Client: An arginine stands in a loop of the target, with a lysine right beside it. The target is the Nmd3 N-terminal domain-containing protein from Candidatus Woesearchaeota archaeon, and the design is a 65-residue minibinder.

Target: MEQYNRDTNQYFEGILQLRNPNGIVIDFINKQVANKGGVFISKRVKVINGLDLYFSSQKFLQNLGRKLQKVFGGELKISKKLFTKKRMTSRLVYRINVLFRLPTVKKGDTVRIRGEDFEILGMGRKVIGRSKETGKKEVLEYEELP

Starting binder: MSEEEREFYEKLAGLSPEVQRIVTSAINRLANGEISLKQAERIKLDAVEDDEALEAFLVYADTLQ

This is the structural model for those sequences.
């Protein structure tokens, strides 16, 4: 059995770039981490309009990002980024970057997209709107929202 | 069975039989390569009045690409 002392204050496998957060979302994230066990946030960095949270687990962070979108709605982008190269093995070490941006609009709002007005009917893993010109439902993208 | 597939069939069961048939046909045709994702998204979305069920359909359809 190997014994290993790890400096948990510096260890991370990914970064959550949380944008336009509110207290409810932050509390949700903290509860998710607490309930999981064995996962921690090693560093919290305040940035313009948000927080960068450094997570000890890539898998947990990816699942958290998907859960945040499902529960709250918002833009979700997951990318893998080269972090460093291990000197002795020439192995590449990757970290993930998870962007989650809370929307500035809500269900029931009207937004103008491509010159057309849409009522937002739902925002979760998908954005569903209804065109005010045609009355028909359409799939919208989070990136198209103001 | 994936979470997306399970959620879709759970929501599907709450829809009218006619709507179930429309949505199931779209999923099968998409999975078989008979239609594109955009075509599946244009098939009678207004017939699905339950927006949570509609979301589950769209999410599951994405996984079939």
């Amino acid at each position: 059995m190997e014994q290993y002392n790890r400096d948990t204050n510096q260890y991370f496998e990914g970064i959550l770039q949380l944008r336009n957060p509110n207290g409810i979302v932050i509390d949700f994230i903290n509860k998710q981490v607490a309930n999981k066990g064995g996962v921690f946030i090693s560093k919290r960095v305040k940035v313009i309009n948000g927080l960068d949270l450094y997570f000890s687990s890539q898998k947990f962070l990816q699942n958290l990002g998907r859960k945040l979108q499902k529960v709250f709605g918002g833009e979700l982008k997951i990318s893998k980024k080269l972090f460093t190269k291990k000197r002795m093995t020439s192995r590449l070490v990757y970290r993930i970057n998870v962007l989650f941006r809370l929307p500035t609009v809500k269900k029931g709002d009207t937004v103008r997209i491509r010159g057309e007005d849409f009522e937002i009917l739902g925002m979760g893993r998908k954005v569903i709107g209804r065109s005010k010109e045609t009355g028909k439902k359409e799939v919208l993208e989070y990136e198209e929202l103001p | 069975m994936s979470e997306e597939e399970r959620e879709f069939y759970e929501k599907l069961a709450g829809l009218s039989p006619e709507v179930q048939r429309i949505v199931t046909s779209a999923i099968n045709r998409l999975a078989n390569g008979e239609i594109s994702l955009k075509q599946a998204e244009r098939i009678k979305l207004d017939a699905v009045e339950d927006d949570e069920a509609l979301e589950a359909f769209l999410v599951y359809a994405d996984t079939l690409q």

Consultant: That is R125, part of a positively charged site with target lysines K70, K126 and K137. The target's L121, I128 and V139 add a hydrophobic patch, and the binder meets the site mainly through helix 4. All structures and binding effects here are computed, not measured, and may be mistaken.

Client: Binder E55, in helix 4, hydrogen-bonds to the backbone of target R125 and K126 and rests against K126. Does E55A make a better or a worse binder?

Consultant: A worse one, by prediction, so the starting design remains our reference. The candidate has no reliable pose, but alanine is probably too short to engage that loop.

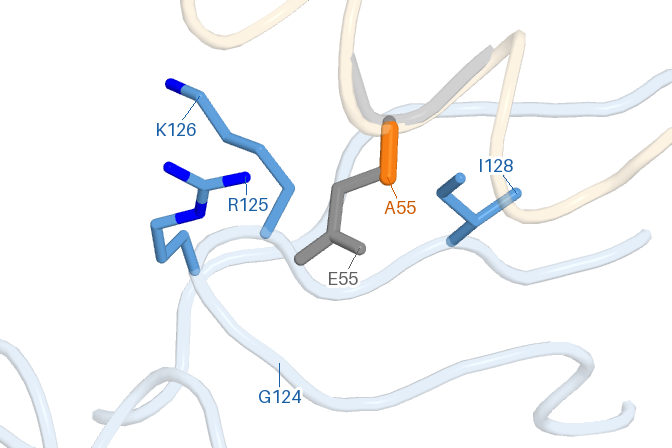
E55A overlaid on the reference pose near target R125 and K126, with the old side chain gray, the new one orange and target residues blue. Dashes in these pictures mark polar contacts in a single prediction; the text goes by what most predictions agree on, which may be fewer bonds.

Client: In which direction does E55W push binding when paired with D62E, which lengthens the binder's helix 4 salt-bridge partner for target K126?

Consultant: Nowhere much; predicted binding stays put, and so does the reference. The pose is uncertain. Tryptophan's bulk might make up for lost polar contacts, but the two substitutions cannot be separated.

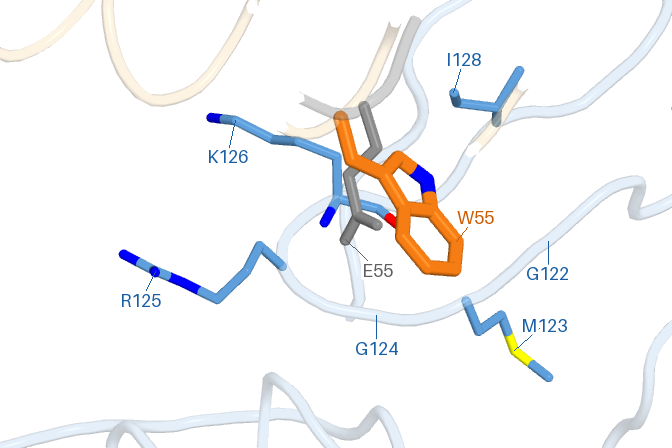
E55W beside target G124, R125 and K126.

Client: Binder loop residue V48 hydrogen-bonds through its backbone to target K137. What would you expect V48W to do to binding?

Consultant: Probably weaken it. No trustworthy pose emerges. A backbone bond needs no particular side chain, so the large ring may instead disturb the loop's shape.

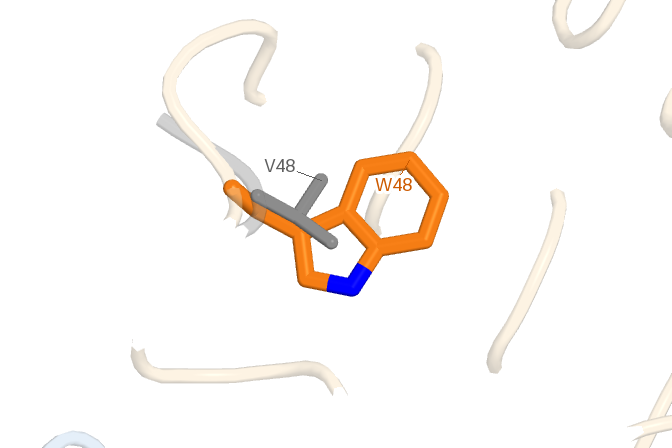
V48W, with no target residue near enough to draw.

Client: Binder D46, in helix 3, hydrogen-bonds to the target's K137 backbone, while D62 pairs with target K126. Claim: D46N with D62N beats the reference. Agree or disagree?

Consultant: Disagree; it is predicted to bind worse, with no settled pose. Neutralizing two acids plausibly reduces attraction to this basic site, though neither substitution can be blamed alone.

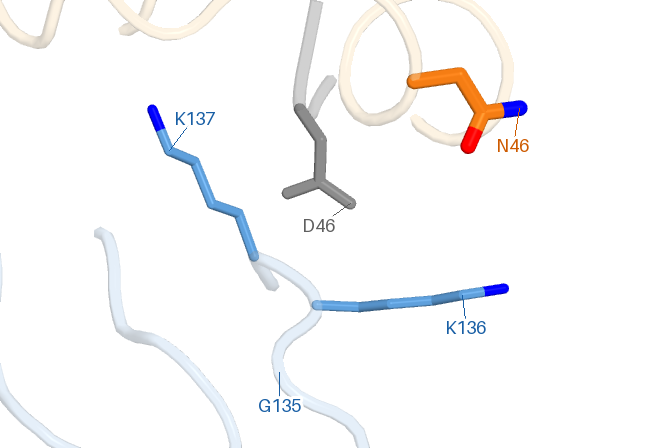
D46N overlaid on the reference pose near target K136 and K137.

Client: E55K reverses the binder's charge where it meets the backbone of target R125 and K126. Better binder or worse?

Consultant: Worse, as modelled. Its placement is unresolved, but a lysine would probably be repelled by those two positive residues.

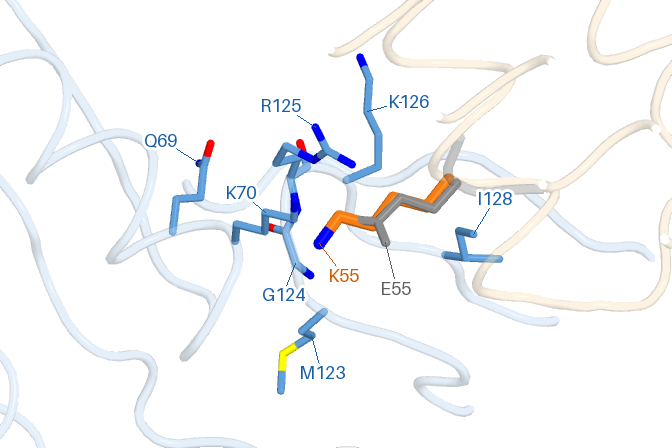
E55K overlaid on the reference pose near target K70, R125 and K126.

Client: Binder E41, in helix 3, only grazes target V139. Which way does E41Q move binding?

Consultant: Upward in the prediction, making this candidate the reference. Q41 still just grazes V139. Elsewhere, binder L45 now lies against target E138, and binder E55 trades its hydrogen bonds to the R125 and K126 backbone for a salt bridge with R125. The benefit may come from that resettling, since the local contact does not explain it.

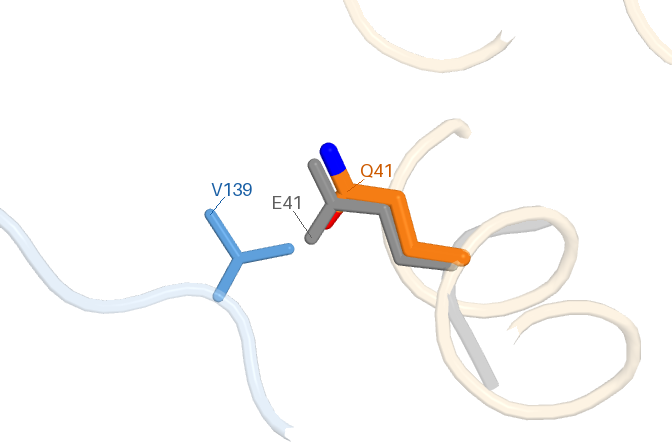
E41Q near target V139.

Client: Binder Y9, in helix 1, has no lasting target contact, and D51, in helix 4, forms a salt bridge with target K137. What should Y9R with D51H do to binding?

Consultant: Weaken it, the prediction says, so neither is kept. Without a dependable pose, the contacts cannot tell us which substitution matters.

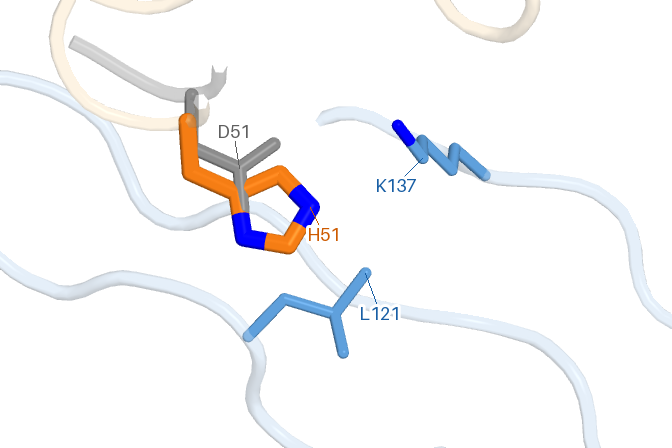
D51H near target L121 and K137.

Client: Now D51H again replaces that partner of target K137, this time with S25D, at a binder helix 2 position lacking steady target contact. Claim: this candidate beats the reference.

Consultant: Agreed; it is predicted to bind far better and becomes the reference. H51 rests on target L121, while D25 stays off the interface. Binder R42 gains a hydrogen bond to the K137 backbone and a salt bridge with target E138, and the binder's L45 backbone bonds to K137. Binder D46 loses its bond to K137, and E55 and L58 stop packing against target K126 and I128, respectively. Added negative charge at position 25 may suit the basic site, but this pair alone cannot assign credit.

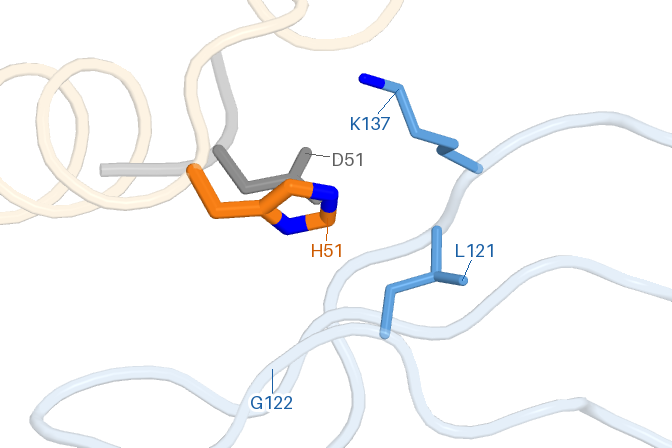
D51H near target L121, G122 and K137.

Client: Binder T24, in helix 2, makes no regular target contact, whereas L54, in helix 4, sits against target I128. Is T24I with L54I better or worse?

Consultant: Far worse, computationally, and without a credible pose. Isoleucine branches close to the backbone and could upset helix packing or the fit against I128, but either substitution might be responsible.

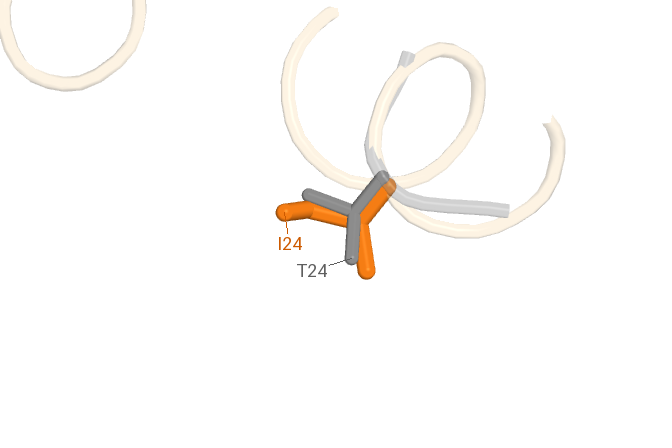
T24I overlaid on the reference pose, with no target residue near enough to draw.

Client: Binder loop residue E49 brushes target K137. In which direction does E49K push binding?

Consultant: Sharply downward, by prediction. No clear pose remains. Placing a positive charge near K137 probably creates repulsion, which needs no tight contact to act.

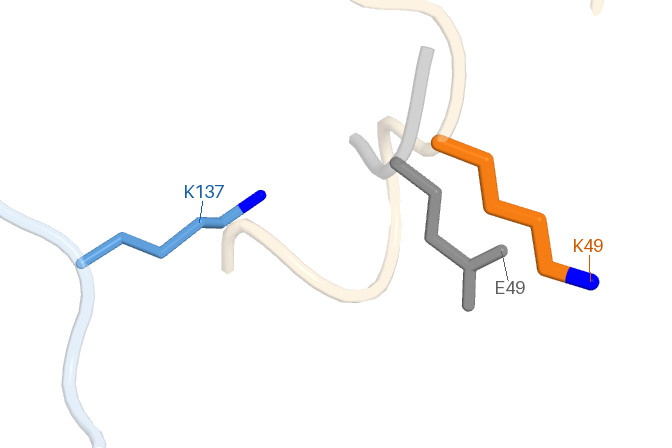
E49K overlaid on the reference pose near target K137.

Client: Binder L45, in helix 3, lies against target K137, E138 and V139, and its backbone bonds to K137. Binder E55 now touches target G124 and holds R125 by a salt bridge and a bond to its backbone. What do you expect from L45A with E55M?

Consultant: Probably much weaker binding, and the modelled pose is unreliable. Alanine gives up packing surface and methionine gives up the charge, so either or both could explain the drop.

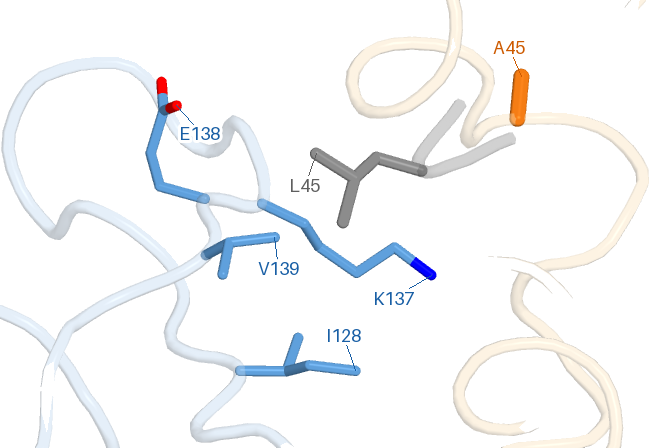
L45A overlaid on the reference pose near target K137, E138 and V139.

Client: Binder L58, in helix 4, nestles against target K126 and V139. Claim: L58R improves on the reference.

Consultant: Disagree; predicted binding is far worse, with no convincing pose. Leucine suits valine and the hydrocarbon stem of lysine, whereas arginine likely spoils that packing and brings like charges together.

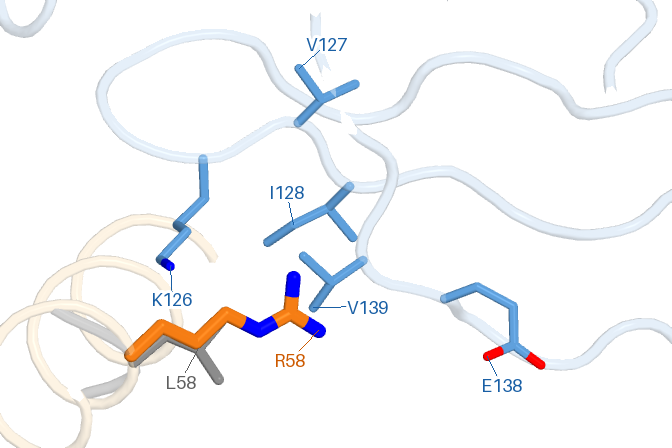
L58R overlaid on the reference pose near target K126, I128 and V139.

Client: Binder K44, in helix 3, has no persistent target contact. Does K44M give a better or a worse binder?

Consultant: A better one, as predicted, and it becomes the reference. M44 also stays off the target, but binder E55 and L58 regain their packing against target K126 and I128. Binder R42 also comes near the like-charged target K136. Removing a positive charge or steadying the helix may help indirectly.

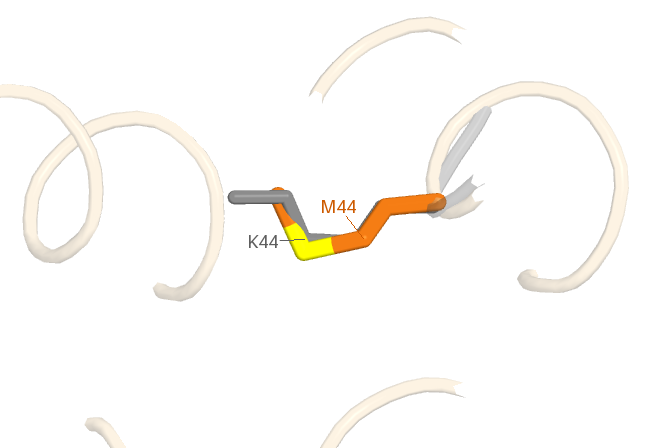
K44M, with no target residue near enough to draw.

Client: Binder E49 still skims target K137, and binder D62 pairs with target K126. Which way does E49F with D62E move binding?

Consultant: Downward, in the model. F49 only skims K137, E62 keeps the salt bridge, and binder R42 is no longer close to target K136. Those contacts do not explain the decline. Losing the negative charge at 49 would fit with E49K, though D62E may contribute.

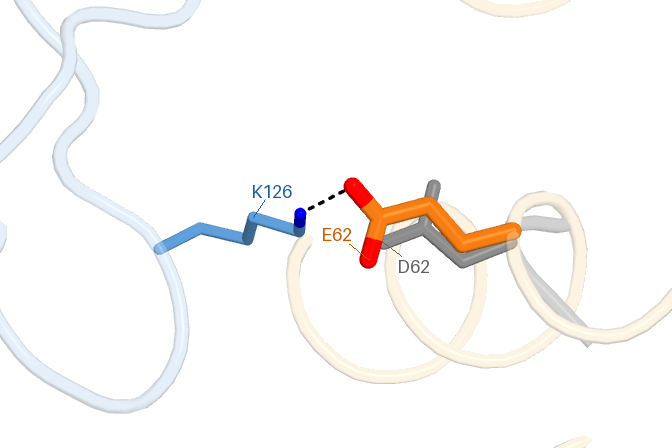
D62E beside target K126.

Client: Binder H51 leans on target L121. What would restoring aspartate, H51D, do to binding?

Consultant: Probably nothing; the prediction is about level, and the reference keeps H51. D51 recovers its salt bridge with target K137, the binder's backbone bond to K137 passes from L45 to E49, and binder R42 leaves target K136. Either residue seems to serve, hinting that S25D mattered more in the earlier pair.

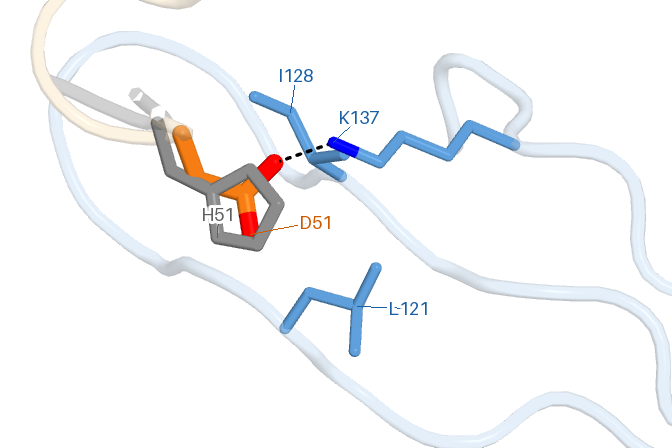
H51D near target L121, I128 and K137.

Client: Binder E3, in helix 1, scarcely reaches target K70. Binder E55 lies along target G124, R125 and K126, with a salt bridge to R125 and a bond to its backbone. Claim: E3W with E55Q beats the reference.

Consultant: Disagree; it is expected to bind worse. W3 lies against target R66 and R125. Q55 hydrogen-bonds to the backbone of G124, R125 and K126 and touches G124, K126 and I128, but the salt bridge is gone. Losing two acids may outweigh the new contacts, although neither substitution is isolated.

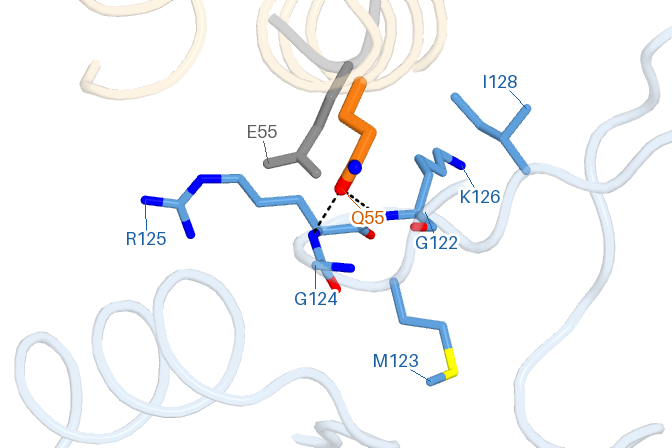
E55Q near target G124, R125, K126 and I128.

Client: Which design comes out best overall?

Consultant: The one carrying S25D, E41Q, K44M and D51H. It is predicted to bind far better than the start, with a confidently modelled interface.

Final binder: MSEEEREFYEKLAGLSPEVQRIVTDAINRLANGEISLKQAQRIMLDAVEDHEALEAFLVYADTLQ

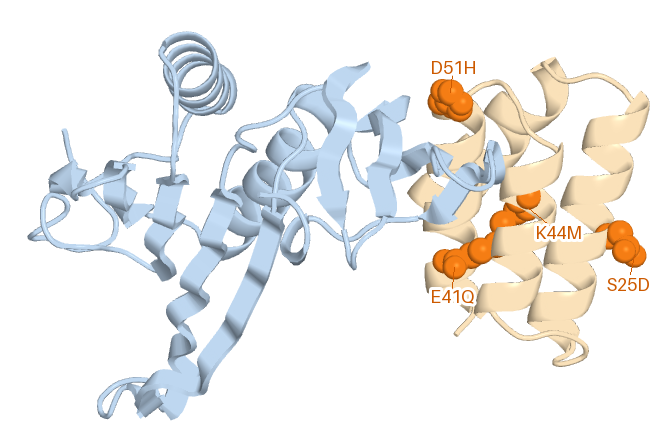
The final complex, with the target pale blue, the binder pale orange and side chains that differ from the start as orange spheres.

Client: What does this target want from a binder?

Consultant: The predictions favor acids around a hydrophobic center. Binder E7 pairs with target K70 and R125, E55 with R125, and D62 with K126. Binder leucines 45, 54 and 58 cover the patch around target I128 and V139, while binder V59 lies against R125 and K126. Binder R42 and the backbones of L45 and V48 hydrogen-bond with target K137, and position 51 accepts histidine or aspartate.

They also favor keeping the binder's Q41, M44 and probably D25, despite little or no direct contact. They argue against positive charge at 49, 55 or 58, alanine at 55 and tryptophan at 48. Altering L45 or L54 also looks risky, though that evidence comes only from paired substitutions.